The starting design was a nanobody lying across the helices of its target, a YlbF family regulator from Verrucomicrobiota. All structures and binding effects described here were computed, and however plausible, none was measured.

Target: MDTGLESGPVLEKTIELCEAIVSQPAFAALRRDIDTFMGDNEAMQLYRDVAEKGQELSFKQQSGAGLTLEDISSFEQQRENLLRNNVARAFIEAQQQLNRVQQNVTRYINKTFELGRVPGPEDFGSCGPECSCGG

Starting design: QVQLQESGGGLVQPGGSLRLSCAASGFIFIYSWMSWVRQAPGKGLEVVSDIIYGGDNTYYADSVRGRFTISRDNAKNTLYLQMNSLKPEDTAVYYCAKAPVLTDDGLTLYRGPGTQVTVSS

Predicted structure:
Amino acid sequence: MDTGLESGPVLEKTIELCEAIVSQPAFAALRRDIDTFMGDNEAMQLYRDVAEKGQELSFKQQSGAGLTLEDISSFEQQRENLLRNNVARAFIEAQQQLNRVQQNVTRYINKTFELGRVPGPEDFGSCGPECSCGG
Amino acid sequence: QVQLQESGGGLVQPGGSLRLSCAASGFIFIYSWMSWVRQAPGKGLEVVSDIIYGGDNTYYADSVRGRFTISRDNAKNTLYLQMNSLKPEDTAVYYCAKAPVLTDDGLTLYRGPGTQVTVSS
């Protein structure tokens, strides 16, 4: 059912929003960081190693077994090795940045439906769309 | 919030096929490194396959290479695992996993509740 809310002016502004996202120089840089990671076998293997160890330890903890000091130390070392790799770090940071953009857009849209009006900064509790919470 | 839900498991005879699905939400699916992992009874976790982006970079464990195919449908935010030529040793709980995200509190790991695949001889 086309209510008119999904077409016309809403679609036009949605396309303008997409254009604003892709026109930011930072967006192109983030995309390049992702592409660089996908071509770097060492970085991808470091990421895979941390992911595998993390899942293993999460499963061990979930089963009721405690993590040993060796478990924690080994995982932290793998995590440090991953973060020292510039390509892997850039990939992780790119994903986080892109997630924040999506979350901020979604927060405005969700708040609009909630309030029935265009939200302002005062409608977002202790952390506004430009706020870096905890970070 | 990240949500992952597997489906498509079941009982199948050796040589049979199954297709697993994982419905994903709460993150930018297309930029996410997605994996299928499995745990056989009494065994540790094994990464079966992973995929980054729109399918250009895939990985398969030696135990499944040539038999399993990972794919994604970015329009539906869905990850798939096509499993052909199934063997009794493929019996396991299969989990859909999103690659970890590093936060201030450490590494955040996401996986679904899993779906059982049983290959009976």

Residues are numbered sequentially along each chain, not by an antibody scheme. In CDR1, Ile28 and Tyr31 lay against target Leu98, while Trp33 covered target Phe37, Met44, Tyr47 and Arg48. In CDR2, Asp50 formed a salt bridge with target Arg48, and Tyr53 hydrogen-bonded to target Arg31. CDR3 reached target Tyr47 and Ile92, and the framework met target Gln55 and Phe59. Each trial was compared with the parent sequence, the best design up to that point.

## Trial 1

S32N+D104E left predicted affinity about level. Binder position 32 only grazed target Gln95 as either residue, and the longer Glu104 just reached target Arg79. Both swaps were peripheral, and neither was kept.

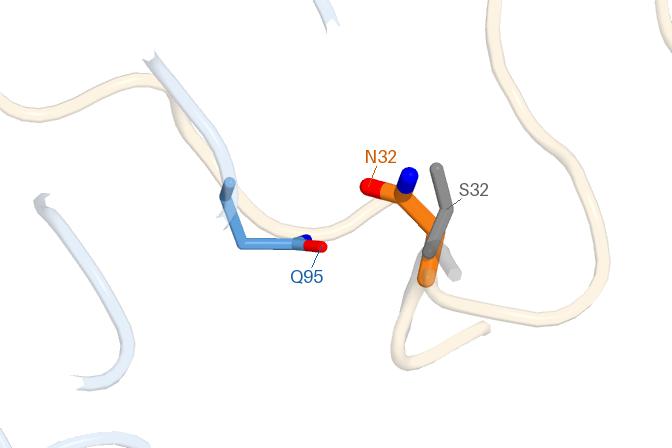
S32N beside target Gln95, with the old side chain gray, the new one orange and the target blue. In every panel, a dashed line is a polar contact in that particular model; the description keeps to bonds found in a majority of the models.

## Trial 2

With Y53F+L107F, predicted affinity held steady and the parent sequence stayed. Removing the hydroxyl at binder position 53 cost the hydrogen bond to target Arg31, while Phe107 gained packing against target Leu57 and Phe75. The two effects may have cancelled.

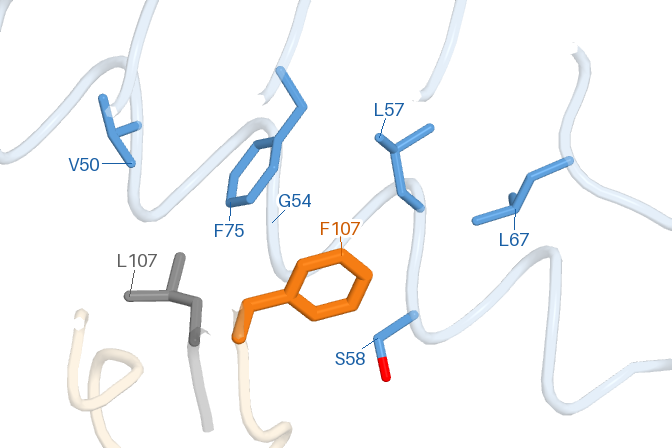
L107F near target Val50, Leu57 and Phe75.

## Trial 3

Y31F+Y53D made no clear difference to predicted affinity and was dropped. Both binder positions lost their hydrogen bonds to target Arg31, suggesting that those bonds contributed little. The Phe31 ring preserved the packing against target Ile34 and Leu98.

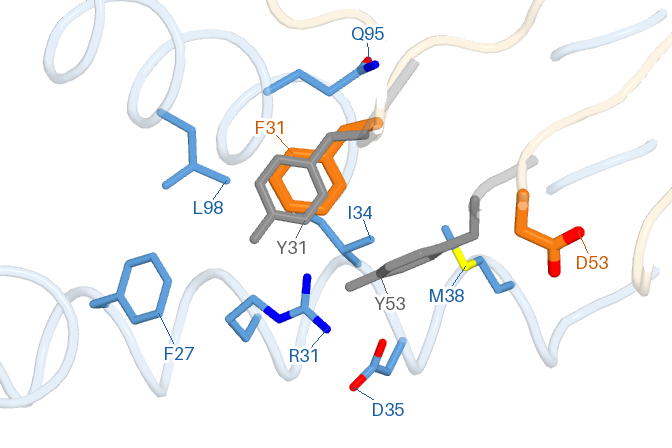
Y31F+Y53D with target Arg31, Ile34, Met38 and Leu98.

## Trial 4

Predicted affinity fell with D50Y+A97S+A99Y, which was discarded. No reliable binding position emerged, so the new contacts were unknown. Possible causes were removing the charge that paired with target Arg48, or crowding target Tyr47 with a ring where binder Ala99 had fitted.

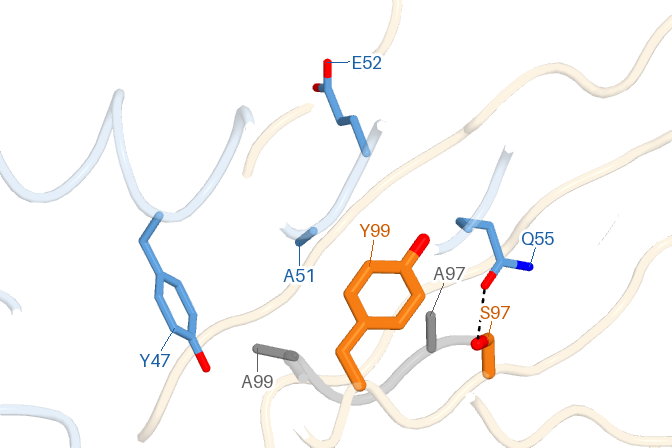
A97S+A99Y near target Tyr47, Ala51 and Gln55.

## Trial 5

I28Y+W33E+I52W sent predicted affinity down sharply and was rejected. The binder could not be placed with confidence. A carboxylate at binder position 33 may have suited the nonpolar target Phe37 and Met44 poorly, though either enlarged isoleucine site could also have contributed.

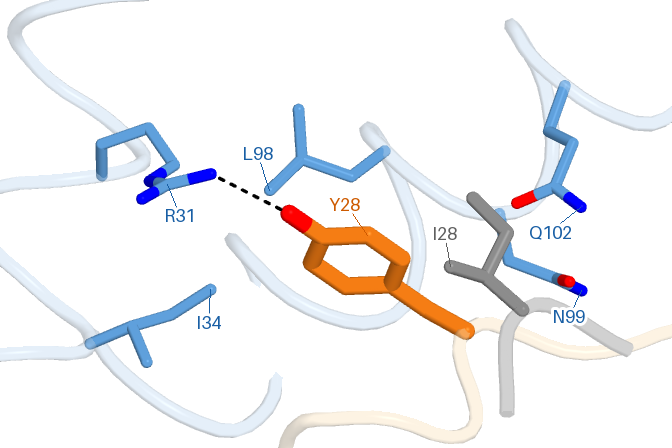
I28Y beside target Leu98, Asn99 and Gln102.

## Trial 6

After I28M+L107E, predicted affinity was essentially unchanged, and neither swap was retained. Binder Met28 touched the same target residues as isoleucine: Leu98, Asn99 and Gln102. Binder Glu107 found no lasting partner, but the leucine had made little contact either.

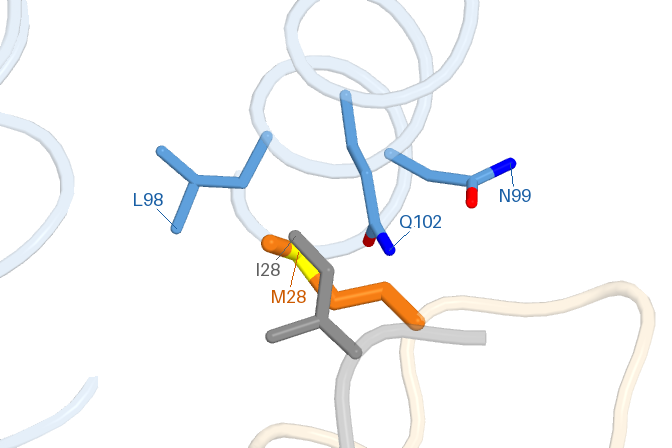
I28M against target Leu98, Asn99 and Gln102.

## Trial 7

S32T+L107F left predicted affinity flat and was set aside. Binder Thr32 remained marginal, and Phe107 settled against target Gly54 and Phe75. Contacts elsewhere were traded, with binder Leu102 leaving target Ile92 for target Val50, and the added ring brought no evident net gain.

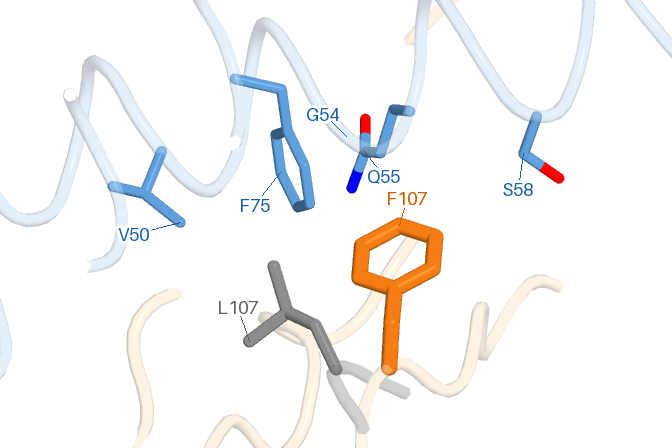
L107F beside target Gly54 and Phe75.

## Trial 8

Y31F+Y53R+L107R produced no appreciable change in predicted affinity, so the starting design remained the parent sequence. Binder Arg53 formed a salt bridge with target Asp35 but sat near the positive target Arg31, perhaps offsetting the attraction. Binder Arg107 only skimmed the surface.

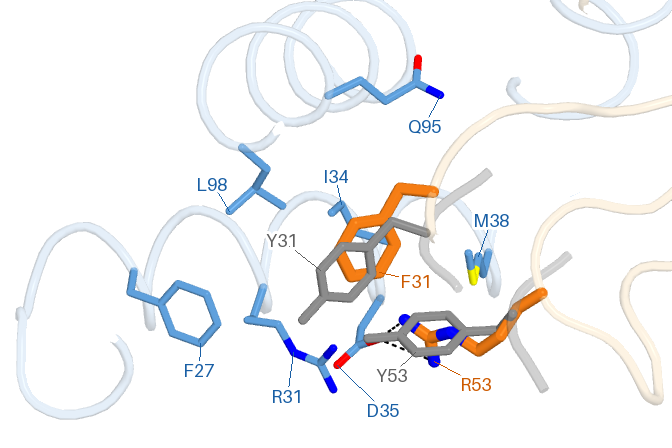
Y31F+Y53R with target Arg31, Asp35 and Met38.

## Trial 9

Predicted affinity rose with W33L+T58A+L102I, which became the parent sequence. The smaller binder Leu33 kept target Tyr47 and Arg48 but released Phe37 and Met44. Target Arg48 gained packing from binder Asp50 and a backbone hydrogen bond from binder Asn57, while Ala58 of the binder merely brushed it. Binder Ile102 lay against target Arg79 instead of Ile92. A closer fit around target Arg48 may have helped, but no swap was tested alone.

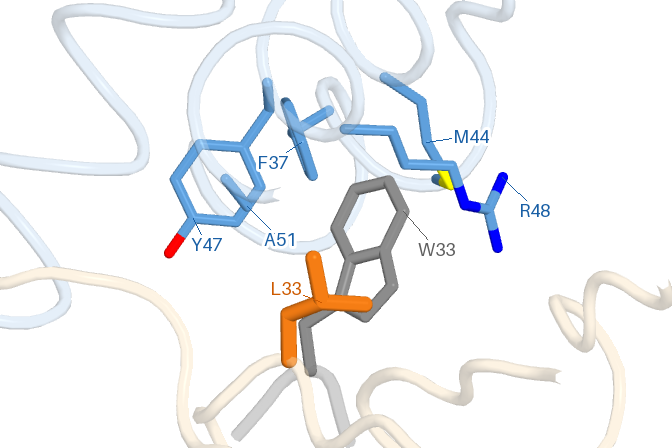
W33L among target Phe37, Met44, Tyr47 and Arg48.

## Trial 10

Y31M+D104E lowered predicted affinity and was not kept. Binder Met31 retained the tyrosine's contacts and Glu104 had no stable partner, so the swapped sites explained little. The cost may have come from hydrogen bonds lost elsewhere, from binder Asn57 to target Arg48 and binder Arg111 to target Gln55.

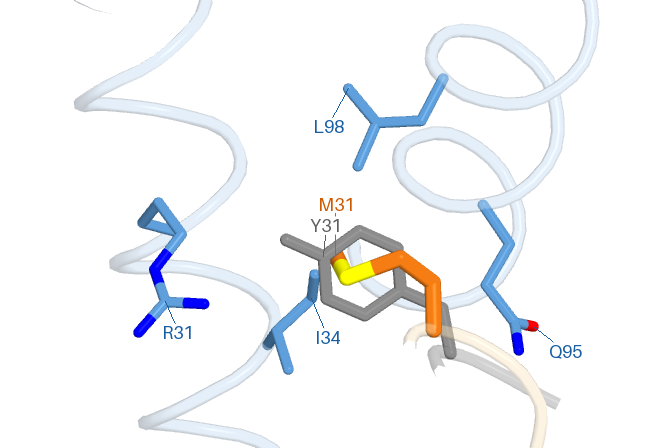
Y31M near target Ile34, Gln95 and Leu98.

## Trial 11

With I28V+D50E, predicted affinity fell and the parent sequence stood. The shorter binder Val28 lost packing against target Asn99. Binder Glu50 kept the salt bridge to target Arg48 but no longer packed against it, hinting that fit mattered as well as charge.

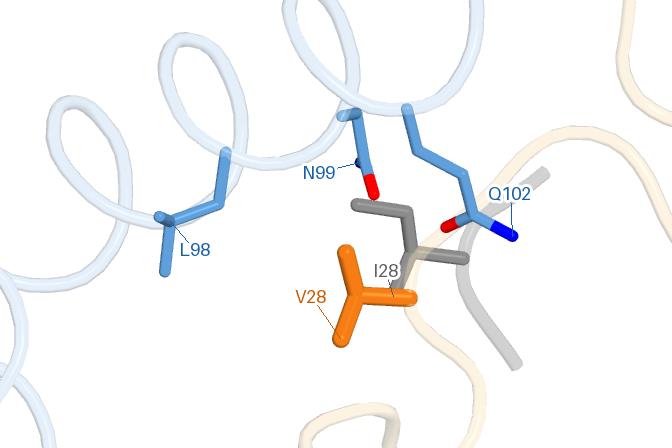
I28V beside target Leu98, Asn99 and Gln102.

## Trial 12

L33F+I102Q brought a fall in predicted affinity and was dropped. Binder Phe33 reached the same residues as leucine, whereas polar Gln102 gave up packing against target Arg79 and the backbone hydrogen bond to target Gln96. That loosened CDR3 contact was a plausible cause.

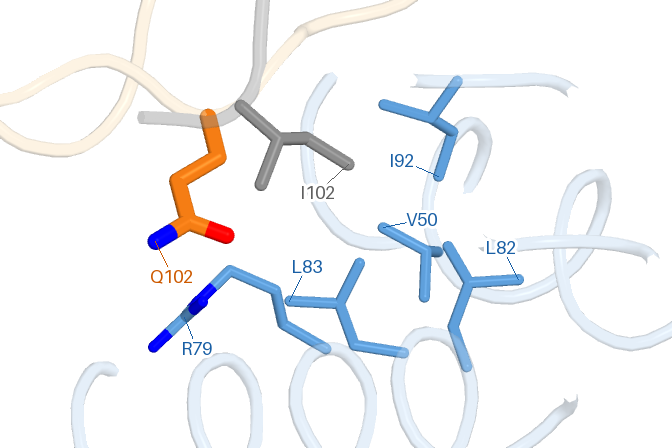
I102Q among target Arg79, Leu82, Leu83 and Ile92.

## Trial 13

Predicted affinity fell after L33Y+D50W, and neither swap was carried forward. Binder Tyr33 hydrogen-bonded to target Arg48, and binder Trp50 to target Glu52. These additions apparently failed to repay the loss of the salt bridge and of binder Asn57's backbone bond to target Arg48.

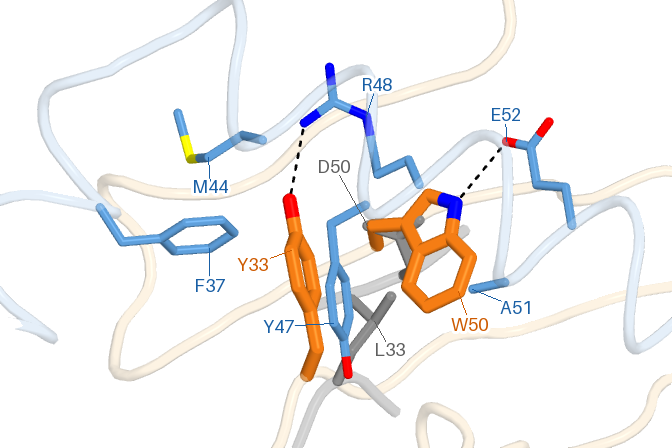
L33Y+D50W with target Phe37, Tyr47, Arg48 and Glu52.

## Trial 14

D50V+P100M caused a steep fall in predicted affinity and was rejected. Binder Val50 could not form the salt bridge, and Met100 lost the proline's packing against target Ala51. The binder shifted, pulling its Ile28 off target Leu98 and Asn99. Losing both a charge anchor and a rigid loop residue may have unseated it.

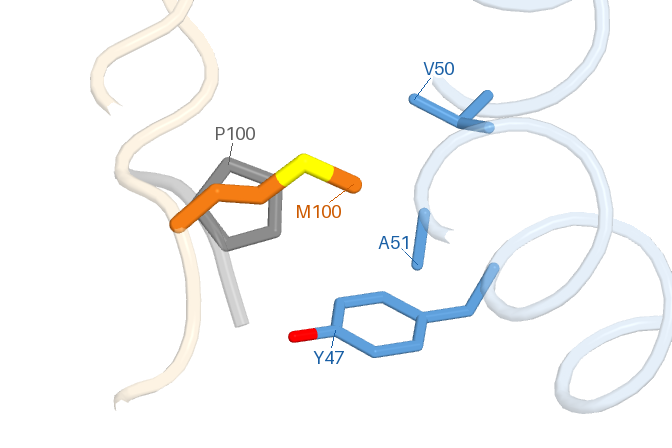
P100M near target Tyr47, Val50 and Ala51.

## Trial 15

Y53L+A97N+Y110H reduced predicted affinity, leaving the parent sequence in place. Binder Leu53 added contact with target Ile34, and hydrogen bonding to target Gln55 moved from binder position 110 to 97 and 98. The contacts gave no clear explanation, although binder Asp50 now lay near the like-charged target Glu52.

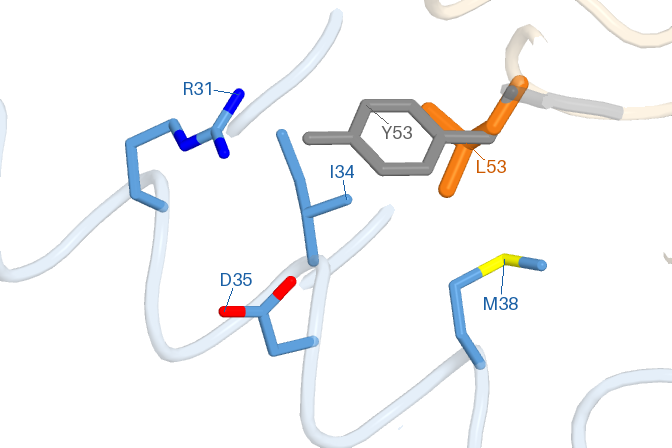
Y53L beside target Ile34 and Met38.

## Trial 16

With Y53F+T103L, predicted affinity rose, and both swaps entered the parent sequence. Binder Tyr53 had packed only against target Met38, whereas Phe53 nestled among target Phe37, Met38, Met44 and Phe91. Binder Leu103 kept the backbone bond to target Arg79 and added packing against target Ile92 and Glu93.

Either swap could have driven the rise. Phe53 had not reached this hydrophobic cluster in trial 2, perhaps because binder Trp33 then occupied part of it.

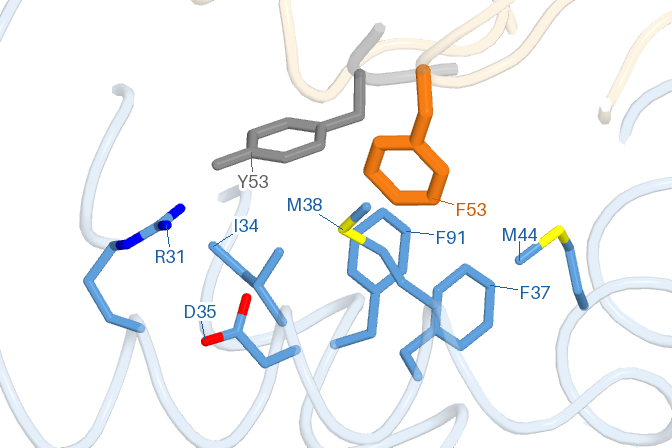
Y53F among target Phe37, Met38, Met44 and Phe91.

## Trial 17

Predicted affinity fell with F53S+G106N, which was discarded. Small, polar Ser53 on the binder retained only target Met38 from the cluster, and binder Asn106 made no lasting contact. Lost hydrophobic packing was the likely cause, though replacing glycine may also have constrained CDR3.

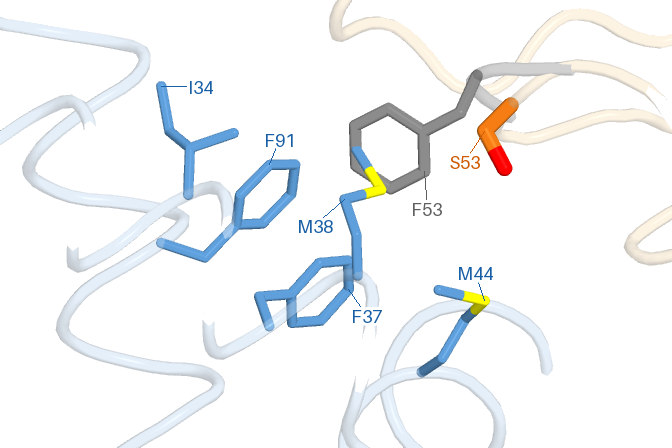
F53S near target Phe37, Met38, Met44 and Phe91.

## Final design and target preferences

The best design came from trial 16 and carried W33L+Y53F+T58A+L102I+T103L. Its predicted affinity was far above that of the start, and its interface was modelled with confidence.

Final design: QVQLQESGGGLVQPGGSLRLSCAASGFIFIYSLMSWVRQAPGKGLEVVSDIIFGGDNAYYADSVRGRFTISRDNAKNTLYLQMNSLKPEDTAVYYCAKAPVILDDGLTLYRGPGTQVTVSS

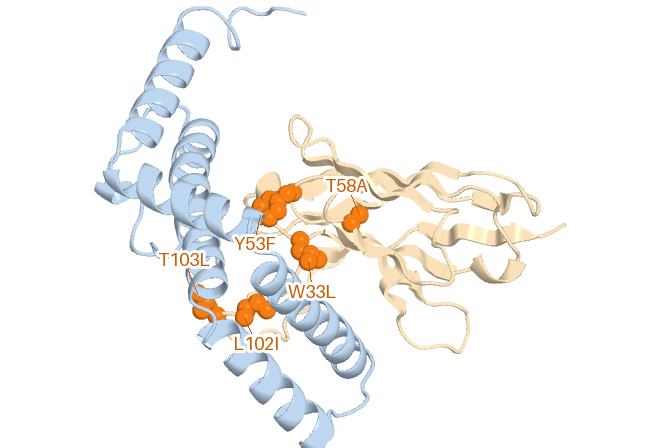
The final complex, with the target pale blue, the binder pale orange and side chains that differ from the start as orange spheres.

The predictions favored hydrophobic side chains on two target patches. Binder Phe53 and Ile52 covered the cluster around target Met44 and Phe91, with a compact Leu33 alongside on target Tyr47 and Arg48. Aliphatic Ile102 and Leu103 in CDR3 covered the region of target Leu82, Leu83 and Ile92, their backbones bonding to target Arg79. The predictions also favored a short acid, binder Asp50, opposite target Arg48, along with Ile28 and an aromatic position 31 against target Leu98, and Pro100 against target Ala51.

The changes to avoid were replacing binder Asp50, enlarging Leu33 again, and putting polar residues at binder positions 53 or 102 once these were well packed. Extra hydrogen bonds did not reliably raise predicted affinity, and swaps at binder positions 32, 104 and 107 showed no benefit. Because every trial combined swaps, these single-position preferences remained inferences.